The target is a 4'-phosphopantetheinyl transferase domain-containing protein from Amycolatopsis, possibly just one domain of it.

Target sequence: MTTLVGVDALRVAELDLLARRGWFLKFLFSQEEIDDLATAGSVCLACRFAAKEAVLKMLRTCLSGSVPPAQIVLRRSGAGATSVELRGAASERARALGIERVDVSISCERGLVIAVALGTA

Starting minibinder: DALARLEALFEEAKEEVAGEPSEEYEEIIEEIRSLLSEFKKVVEGGEHLPRSKLFRIFVLLAKLLGN

This is the structural model for those sequences.
Amino acid sequence: MTTLVGVDALRVAELDLLARRGWFLKFLFSQEEIDDLATAGSVCLACRFAAKEAVLKMLRTCLSGSVPPAQIVLRRSGAGATSVELRGAASERARALGIERVDVSISCERGLVIAVALGTA
Amino acid sequence: DALARLEALFEEAKEEVAGEPSEEYEEIIEEIRSLLSEFKKVVEGGEHLPRSKLFRIFVLLAKLLGN
């Protein structure tokens, strides 16, 4: 059984200068995610960014690596939980690592976001 | 692919300010060029660029690119 974990911590304020820049959002997010974020605040943006970072770390890579962050698609599911869909290179890397399911958990308090990604077979 | 996408943004940023030359813009351009060169060398060496330096590139780009 393969289990991989990735963790990220981020202050919401780190994104203050970037949060409204379309080119920055397009660097990190798929269009459907950007559409979802249009009705969300800066805390939600920071949470989704930290979750992508956690997933990238769980996949043994990073933002500067070969897996585009937009291929780690985050959606709000029932009860406010966040679901993860991997596409393209992200999906192929997960498969190569023996990962079939990815779960994320996100917490934010006093402007500090902590995201945990768990990959299981 | 991240490097190529950042290089494309850098070219766009340089064009954005080309009509308004200033010493400040030239210094920002030179710093971005230096960071992208470092990024290329680090990736070729099998390593990764630290998030702080990647964020520095984004912040510097934001100073050149319009809203």

Every structure and outcome here is a computed prediction, with no laboratory measurement behind it.

## Trial 1: Positions 1, 47 and 59

What does D1S/E47R/V59Y do to the starting binder?

Prediction: It ranks higher and becomes the current lead, on which further substitutions are made. In the binder's third helix, V59 only grazes target L17 and L18. The longer tyrosine rests against both and hydrogen bonds to the backbone of target E14. Loop positions 1 and 47 make no lasting contact before or after, so Y59 is the likeliest contributor, though it is not tested alone.

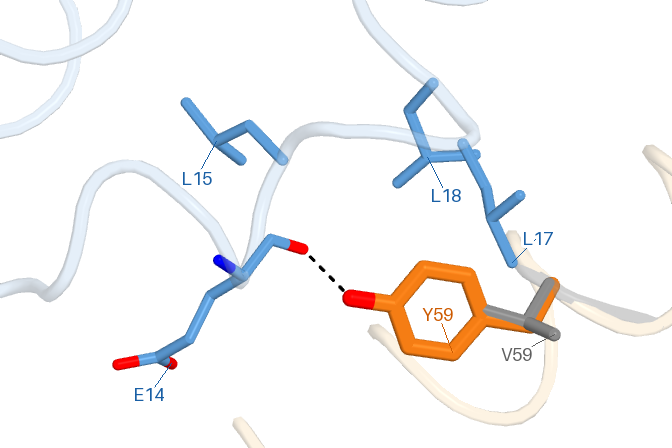
V59Y near target E14, L17 and L18, with the old side chain gray, the new one orange and target residues blue. In every panel, a dashed line is a polar contact in that particular model; some don't hold up in repeat predictions, and the text doesn't count them.

## Trial 2: Positions 2, 6, 54 and 62

How does A2S/L6R/L54I/A62N compare?

Prediction: It ranks far lower and is dropped. In the lead, first-helix A2 and L6 touch target S64 and F27, while third-helix L54 and A62 meet target L63 and W23. The variant has no reliable placement, so its contacts are unknown. Putting a charge against the target's F27 ring is one plausible cost.

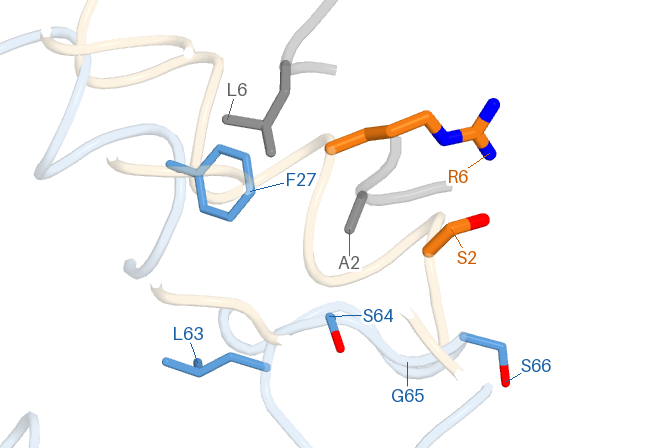
L6R and A2S overlaid on the lead's pose, near target F27 and S64.

## Trial 3: Positions 9 and 49

What follows from L9E/L49E?

Prediction: The pair ranks far lower, with no dependable bound structure. The binder's L9 had covered target W23, and its loop residue L49 had made a backbone hydrogen bond to target S64. Glutamate is costly to shield from water and probably suits the tryptophan surface poorly, although either substitution could be responsible.

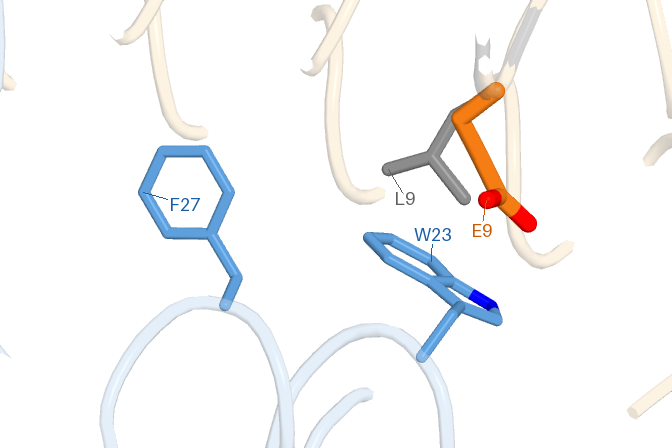
L9E beside target W23 and F27.

## Trial 4: Positions 5, 9, 49 and 51

Where does R5L/L9M/L49I/R51H land?

Prediction: Far lower than the lead, and its position on the target is uncertain. Binder R51, in the third helix, had formed salt bridges with target D8 and E53. Histidine is shorter and mostly neutral, so it is unlikely to replace them. Binder R5 also gives up the side chain that bonded to the backbone of target K26 and F27, while the changes at 9 and 49 are milder.

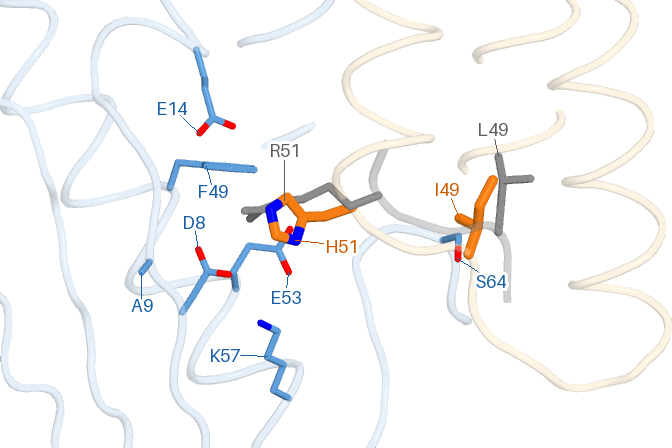
R51H and L49I with target D8, E53 and S64.

## Trial 5: Positions 9, 55 and 58

What is the effect of L9E/F55H/F58K?

Prediction: The design ranks far lower and finds no convincing fit. In the lead's third helix, F55 lies against target L15, L18 and F49, and F58 sits among target L18, W23, F24 and F27. Together with L9E, these substitutions bring polar or charged groups to a broad oily surface, probably spoiling the match.

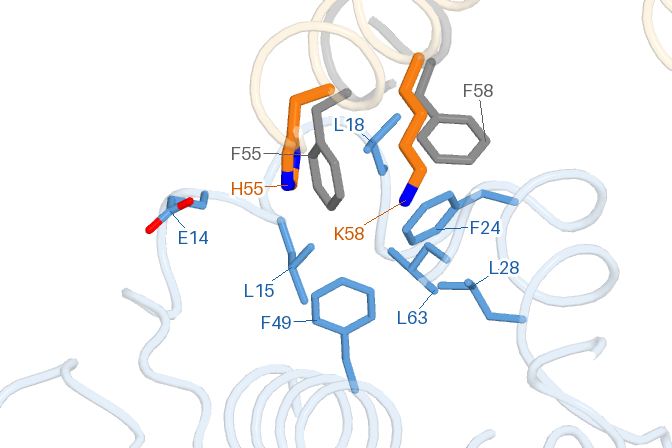
F58K and F55H overlaid on the lead's pose, near target L15, L18, F24 and F49.

## Trial 6: Positions 54, 58, 59 and 65

How does the binder respond to L54Q/F58L/Y59H/L65I?

Prediction: It ranks far lower, with no trustworthy arrangement to inspect. Glutamine puts a polar group where binder L54 met target L63, and leucine offers the target's aromatic cluster less surface than F58 did. Histidine may not reproduce the bond from binder Y59 to target E14. The loss cannot be divided among the four substitutions.

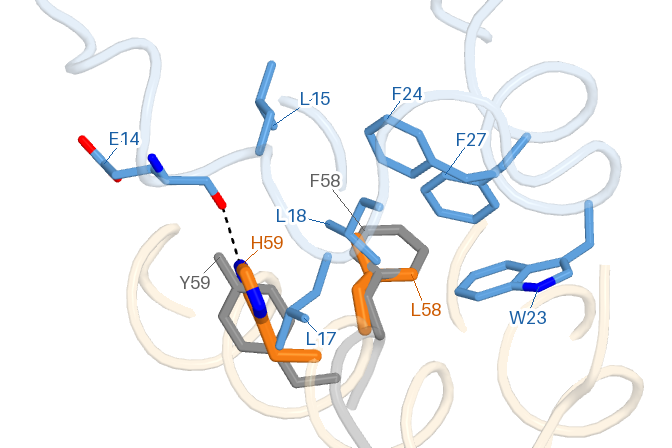
F58L and Y59H among target E14, L18, W23, F24 and F27.

## Trial 7: Positions 2, 5, 49 and 62

What happens with A2H/R5V/L49I/A62W?

Prediction: This set ranks far lower, and its docking is unresolved. Binder A2 and A62 are small residues lying against target S64 and W23, so rings here may crowd the interface. Valine at 5 is also a weaker helix former than arginine.

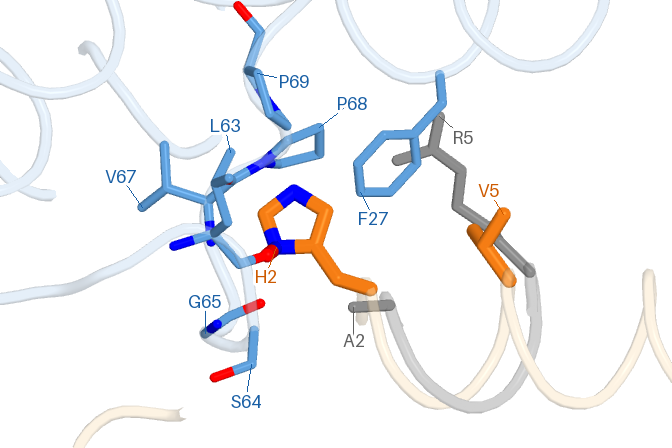
A2H and R5V near target F27, S64 and P68.

## Trial 8: Positions 2 and 65

How does A2R/L65I fare?

Prediction: It ranks lower, so the lead stands. Binder residue 2 trades target S64 for F27, P68 and P69 and bonds to the F27 backbone, while binder R5 loses its own bond to that backbone. In the binder's tail, I65 keeps leucine's contacts with target R21 and W23. The arginines may compete, but the contacts do not clearly explain the decline.

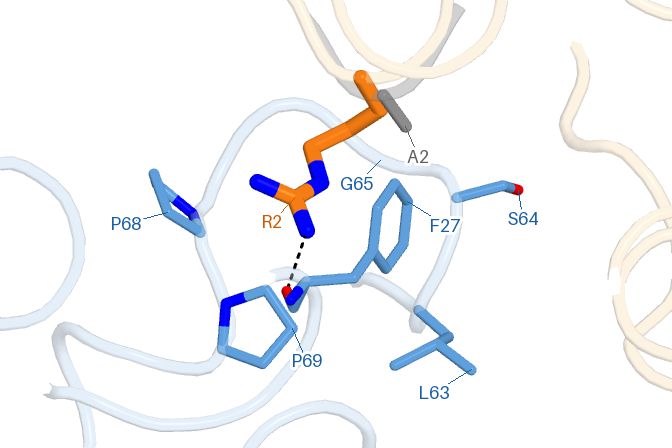
A2R near target F27, P68 and P69.

## Trial 9: Positions 51, 58, 62 and 66

What comes of R51S/F58M/A62S/G66A?

Prediction: The variant ranks far lower. Binder S51 cannot form arginine's salt bridges with target D8 and E53, and binder Y59 loses its hold on target E14 and L18. M58 keeps phenylalanine's neighbors, S62 adds contact with target L17, and the backbone bond at 66 moves from target W23 to R21. The missing charge pairing and the loosened tyrosine are the likeliest costs.

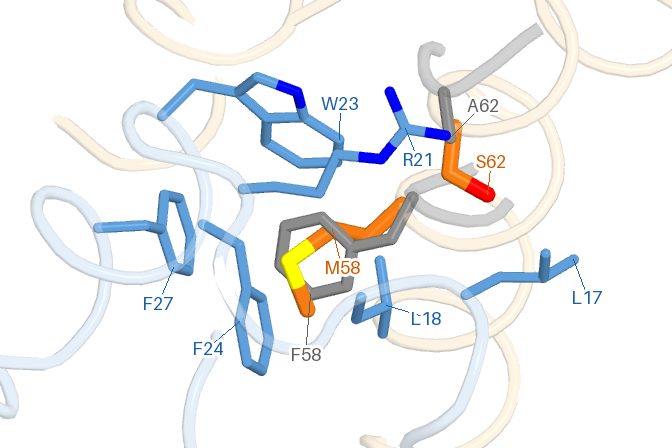
F58M and A62S with target L17, L18, R21, W23 and F27.

## Trial 10: Positions 8 and 48

What does A8G/H48F change?

Prediction: It ranks about level with the lead and is not kept. Binder position 8 stays clear of the target. In the binder loop, F48 retains histidine's contact with target C62 and adds T61 and G65. Touching more of this target loop brings no evident gain here.

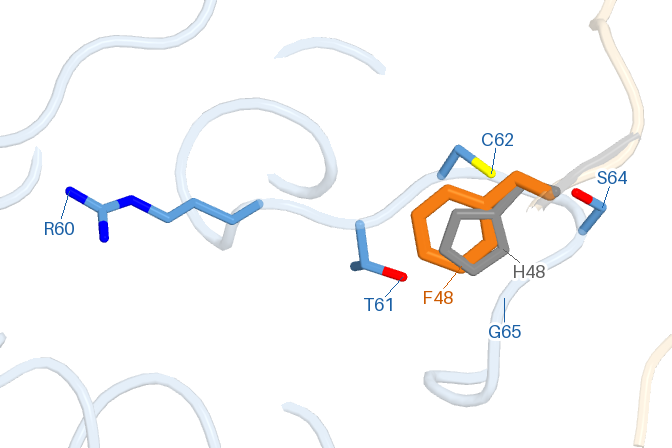
H48F beside target T61, C62 and G65.

## Trial 11: Positions 13, 39, 48 and 55

How does A13G/F39S/H48N/F55M rank?

Prediction: Higher, and all four substitutions enter the current lead. The binder's second helix loses the contact between F39 and target S64, M55 only brushes the oily patch that F55 covered, N48 still touches target C62, and position 13 remains out of contact. Elsewhere, binder L49 meets target S64, R51 meets target F49, and N67 gains a backbone bond with target G22. Smaller side chains may let the binder settle differently, but none can be credited alone.

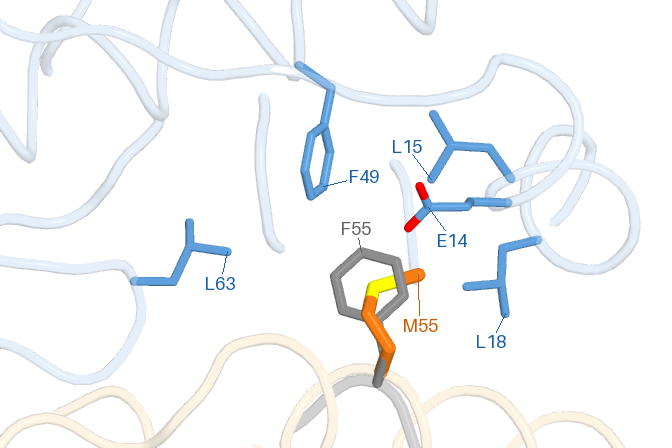
F55M near target E14, L15, L18 and F49.

## Trial 12: Positions 2, 48, 65 and 67

What is the result of A2Y/N48Q/L65S/N67R?

Prediction: It ranks far lower and is set aside. Binder Y2 adds contact with target F27, and Q48 bonds to the backbone of target R60. However, binder S65 and A62 no longer rest against target W23, and R67 loses the backbone bond with target G22. A loosened tail plausibly outweighs the additions.

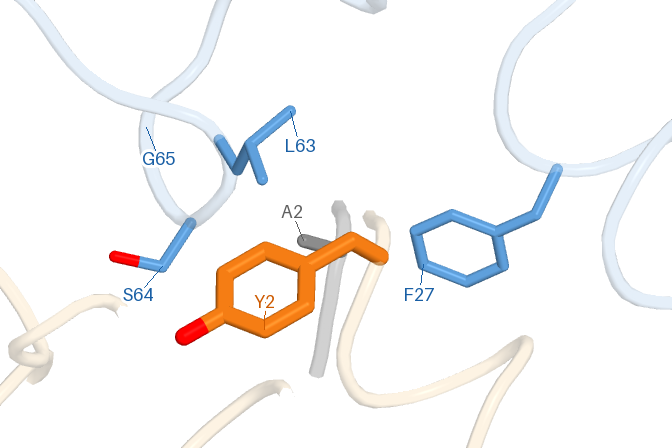
A2Y near target F27 and S64.

## Trial 13: Positions 61, 65 and 67

What does L61F/L65W/N67M do?

Prediction: This combination ranks far lower. Binder F61 and W65 still touch target W23, but A62 no longer does. The backbone bonds from binder 65 and 67 to target R21 and G22 disappear, as does the bond from binder R5 to target K26. The larger rings may disturb a close fit around the target's tryptophan.

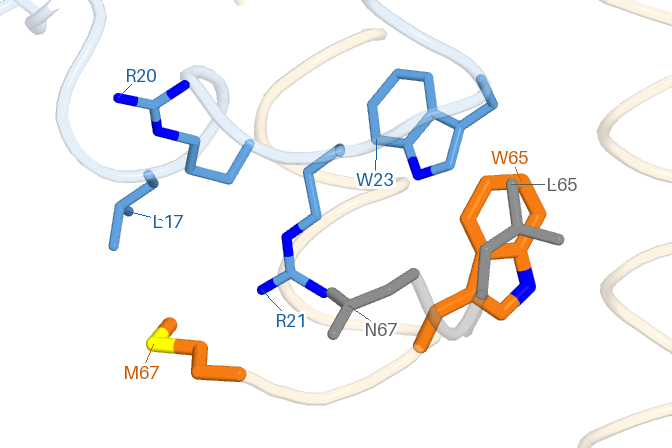
L65W and N67M near target R21 and W23.

## Trial 14: Positions 2, 51 and 58

Where does A2Q/R51Y/F58V fall?

Prediction: It ranks far lower, and no binding mode stands out. Tyrosine at binder 51 offers no positive charge to target D8 and E53. Valine at 58 is probably too short to fill the space among target L18, W23, F24 and F27. Either could matter, as could the added bulk at 2.

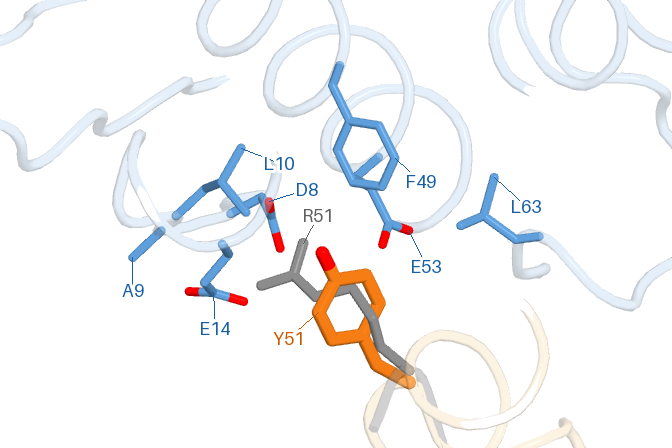
R51Y overlaid on the lead's pose, near target D8, F49 and E53.

## Trial 15: Positions 5 and 43

How does R5E/V43N compare?

Prediction: It ranks higher and takes over as the current lead. Binder E5 gives up arginine's bonds to the target's K26 and F27 backbone but lies against target F27 and P68. In the second helix, V43 had only skimmed target S64, whereas N43 hydrogen bonds to its backbone. Binder A2 gains a backbone bond with target G65, and binder L49 lets go of S64. The gain may come from this rearranged grip on the target loop, and it shows that R5 is replaceable.

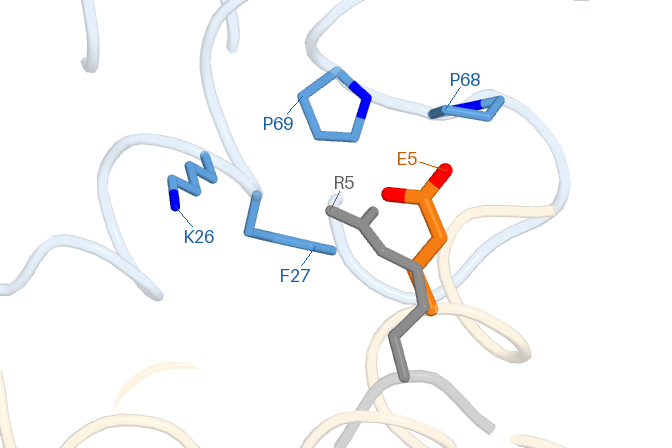
R5E with target K26, F27 and P68.

## Trial 16: Positions 5 and 65

What follows from E5Y/L65A?

Prediction: The pair ranks far lower and cannot be placed with confidence. Alanine removes most of the side chain that binder L65 laid against target W23. Tyrosine may also fit poorly where binder E5 met target F27 and P68.

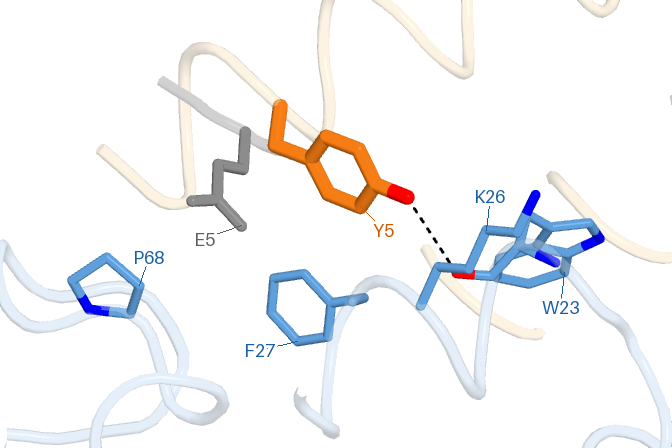
E5Y near target F27 and P68.

## Trial 17: Positions 6, 43, 65 and 67

How does L6F/N43W/L65M/N67H fare?

Prediction: It ranks far lower, leaving the complex poorly defined. Binder L6 and N43 both adjoin target S64, so two large rings could crowd that loop and break the asparagine's hydrogen bond. The tail substitutions beside target G22 and W23 may contribute too.

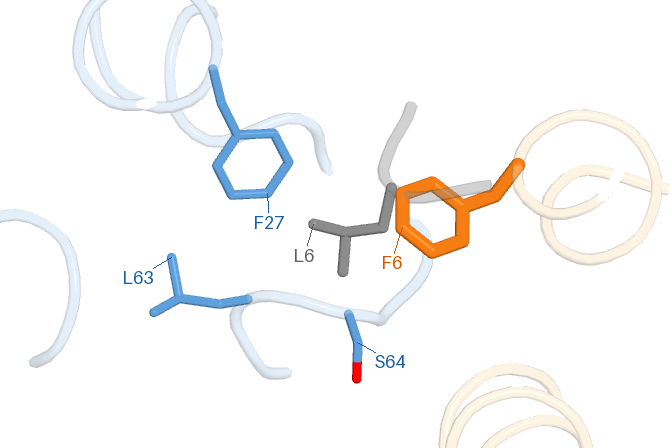
L6F overlaid on the lead's pose, near target F27, L63 and S64.

## Trial 18: Positions 6, 48, 54 and 58

What happens with L6H/N48D/L54V/F58Y?

Prediction: The design ranks far lower, without a credible bound arrangement. H6 brings polarity to target F27, D48 puts a charge near target T61 and C62, and V54 shortens the side chain lining target C62 to S64. Y58 adds a hydroxyl to a hydrophobic pocket, where it may lack a partner. Any of these could contribute.

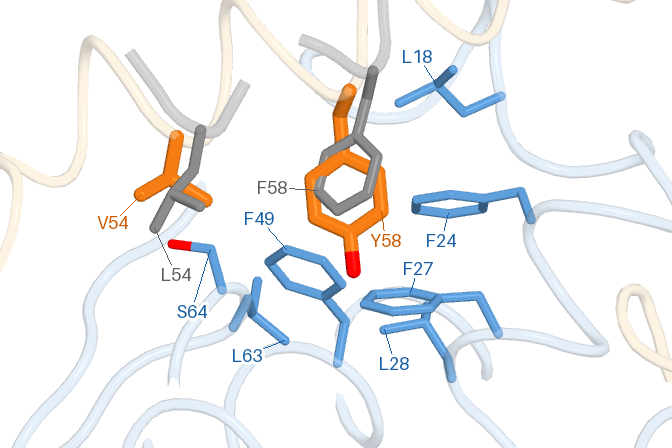
F58Y and L54V overlaid on the lead's pose, near target L18, F24, F27 and L63.

## Trial 19: Positions 6 and 39

What is the effect of L6I/S39D?

Prediction: It ranks far lower, with its placement in doubt, and is not adopted. In the lead, binder S39 now hydrogen bonds to target S64, including its backbone. Aspartate adds charge and cannot donate a bond as serine does. Isoleucine branches closer to the helix than leucine, which may also upset the fit against target F27 and S64.

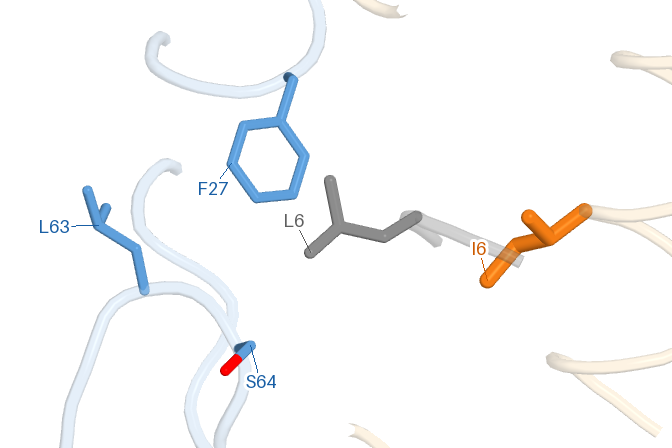
L6I overlaid on the lead's pose, near target F27, L63 and S64.

## What the predictions favor

The best design comes from trial 15 and carries D1S/R5E/A13G/F39S/V43N/E47R/H48N/F55M/V59Y. It ranks far higher than the start, with a confidently predicted interface.

Final sequence: SALAELEALFEEGKEEVAGEPSEEYEEIIEEIRSLLSESKKVNEGGRNLPRSKLMRIFYLLAKLLGN

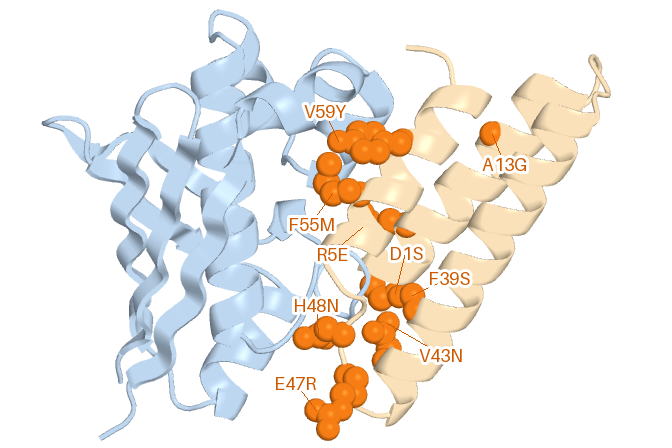
The final complex, with the target pale blue, the binder pale orange and side chains that differ from the start as orange spheres.

Substitutions were always made in groups, so each preference is an inference.

The predictions favor a hydrophobic center. Binder F58 fits among target L18, F24, F27 and L63, while leucines at 6, 9, 54, 61 and 65 and a small A62 cover target W23, F27 and L63. Methionine is tolerated at 55.

Around this center, they favor arginine at 51 for target D8 and E53, and tyrosine at 59 for target L18 and the E14 backbone. Small polar S39 and N43 hydrogen bond to target S64. Alanine at 2 and glutamate at 5 suit the edge near target F27 and P68, and the binder's tail makes backbone bonds to target G22 and W23.

Avoid putting charges into the hydrophobic center, enlarging residue 2 or crowding target S64 and W23. Every variant that replaced binder L6, L9, R51, L54 or F58 ranks far lower, even when the replacement is chemically similar, so the predictions favor keeping them.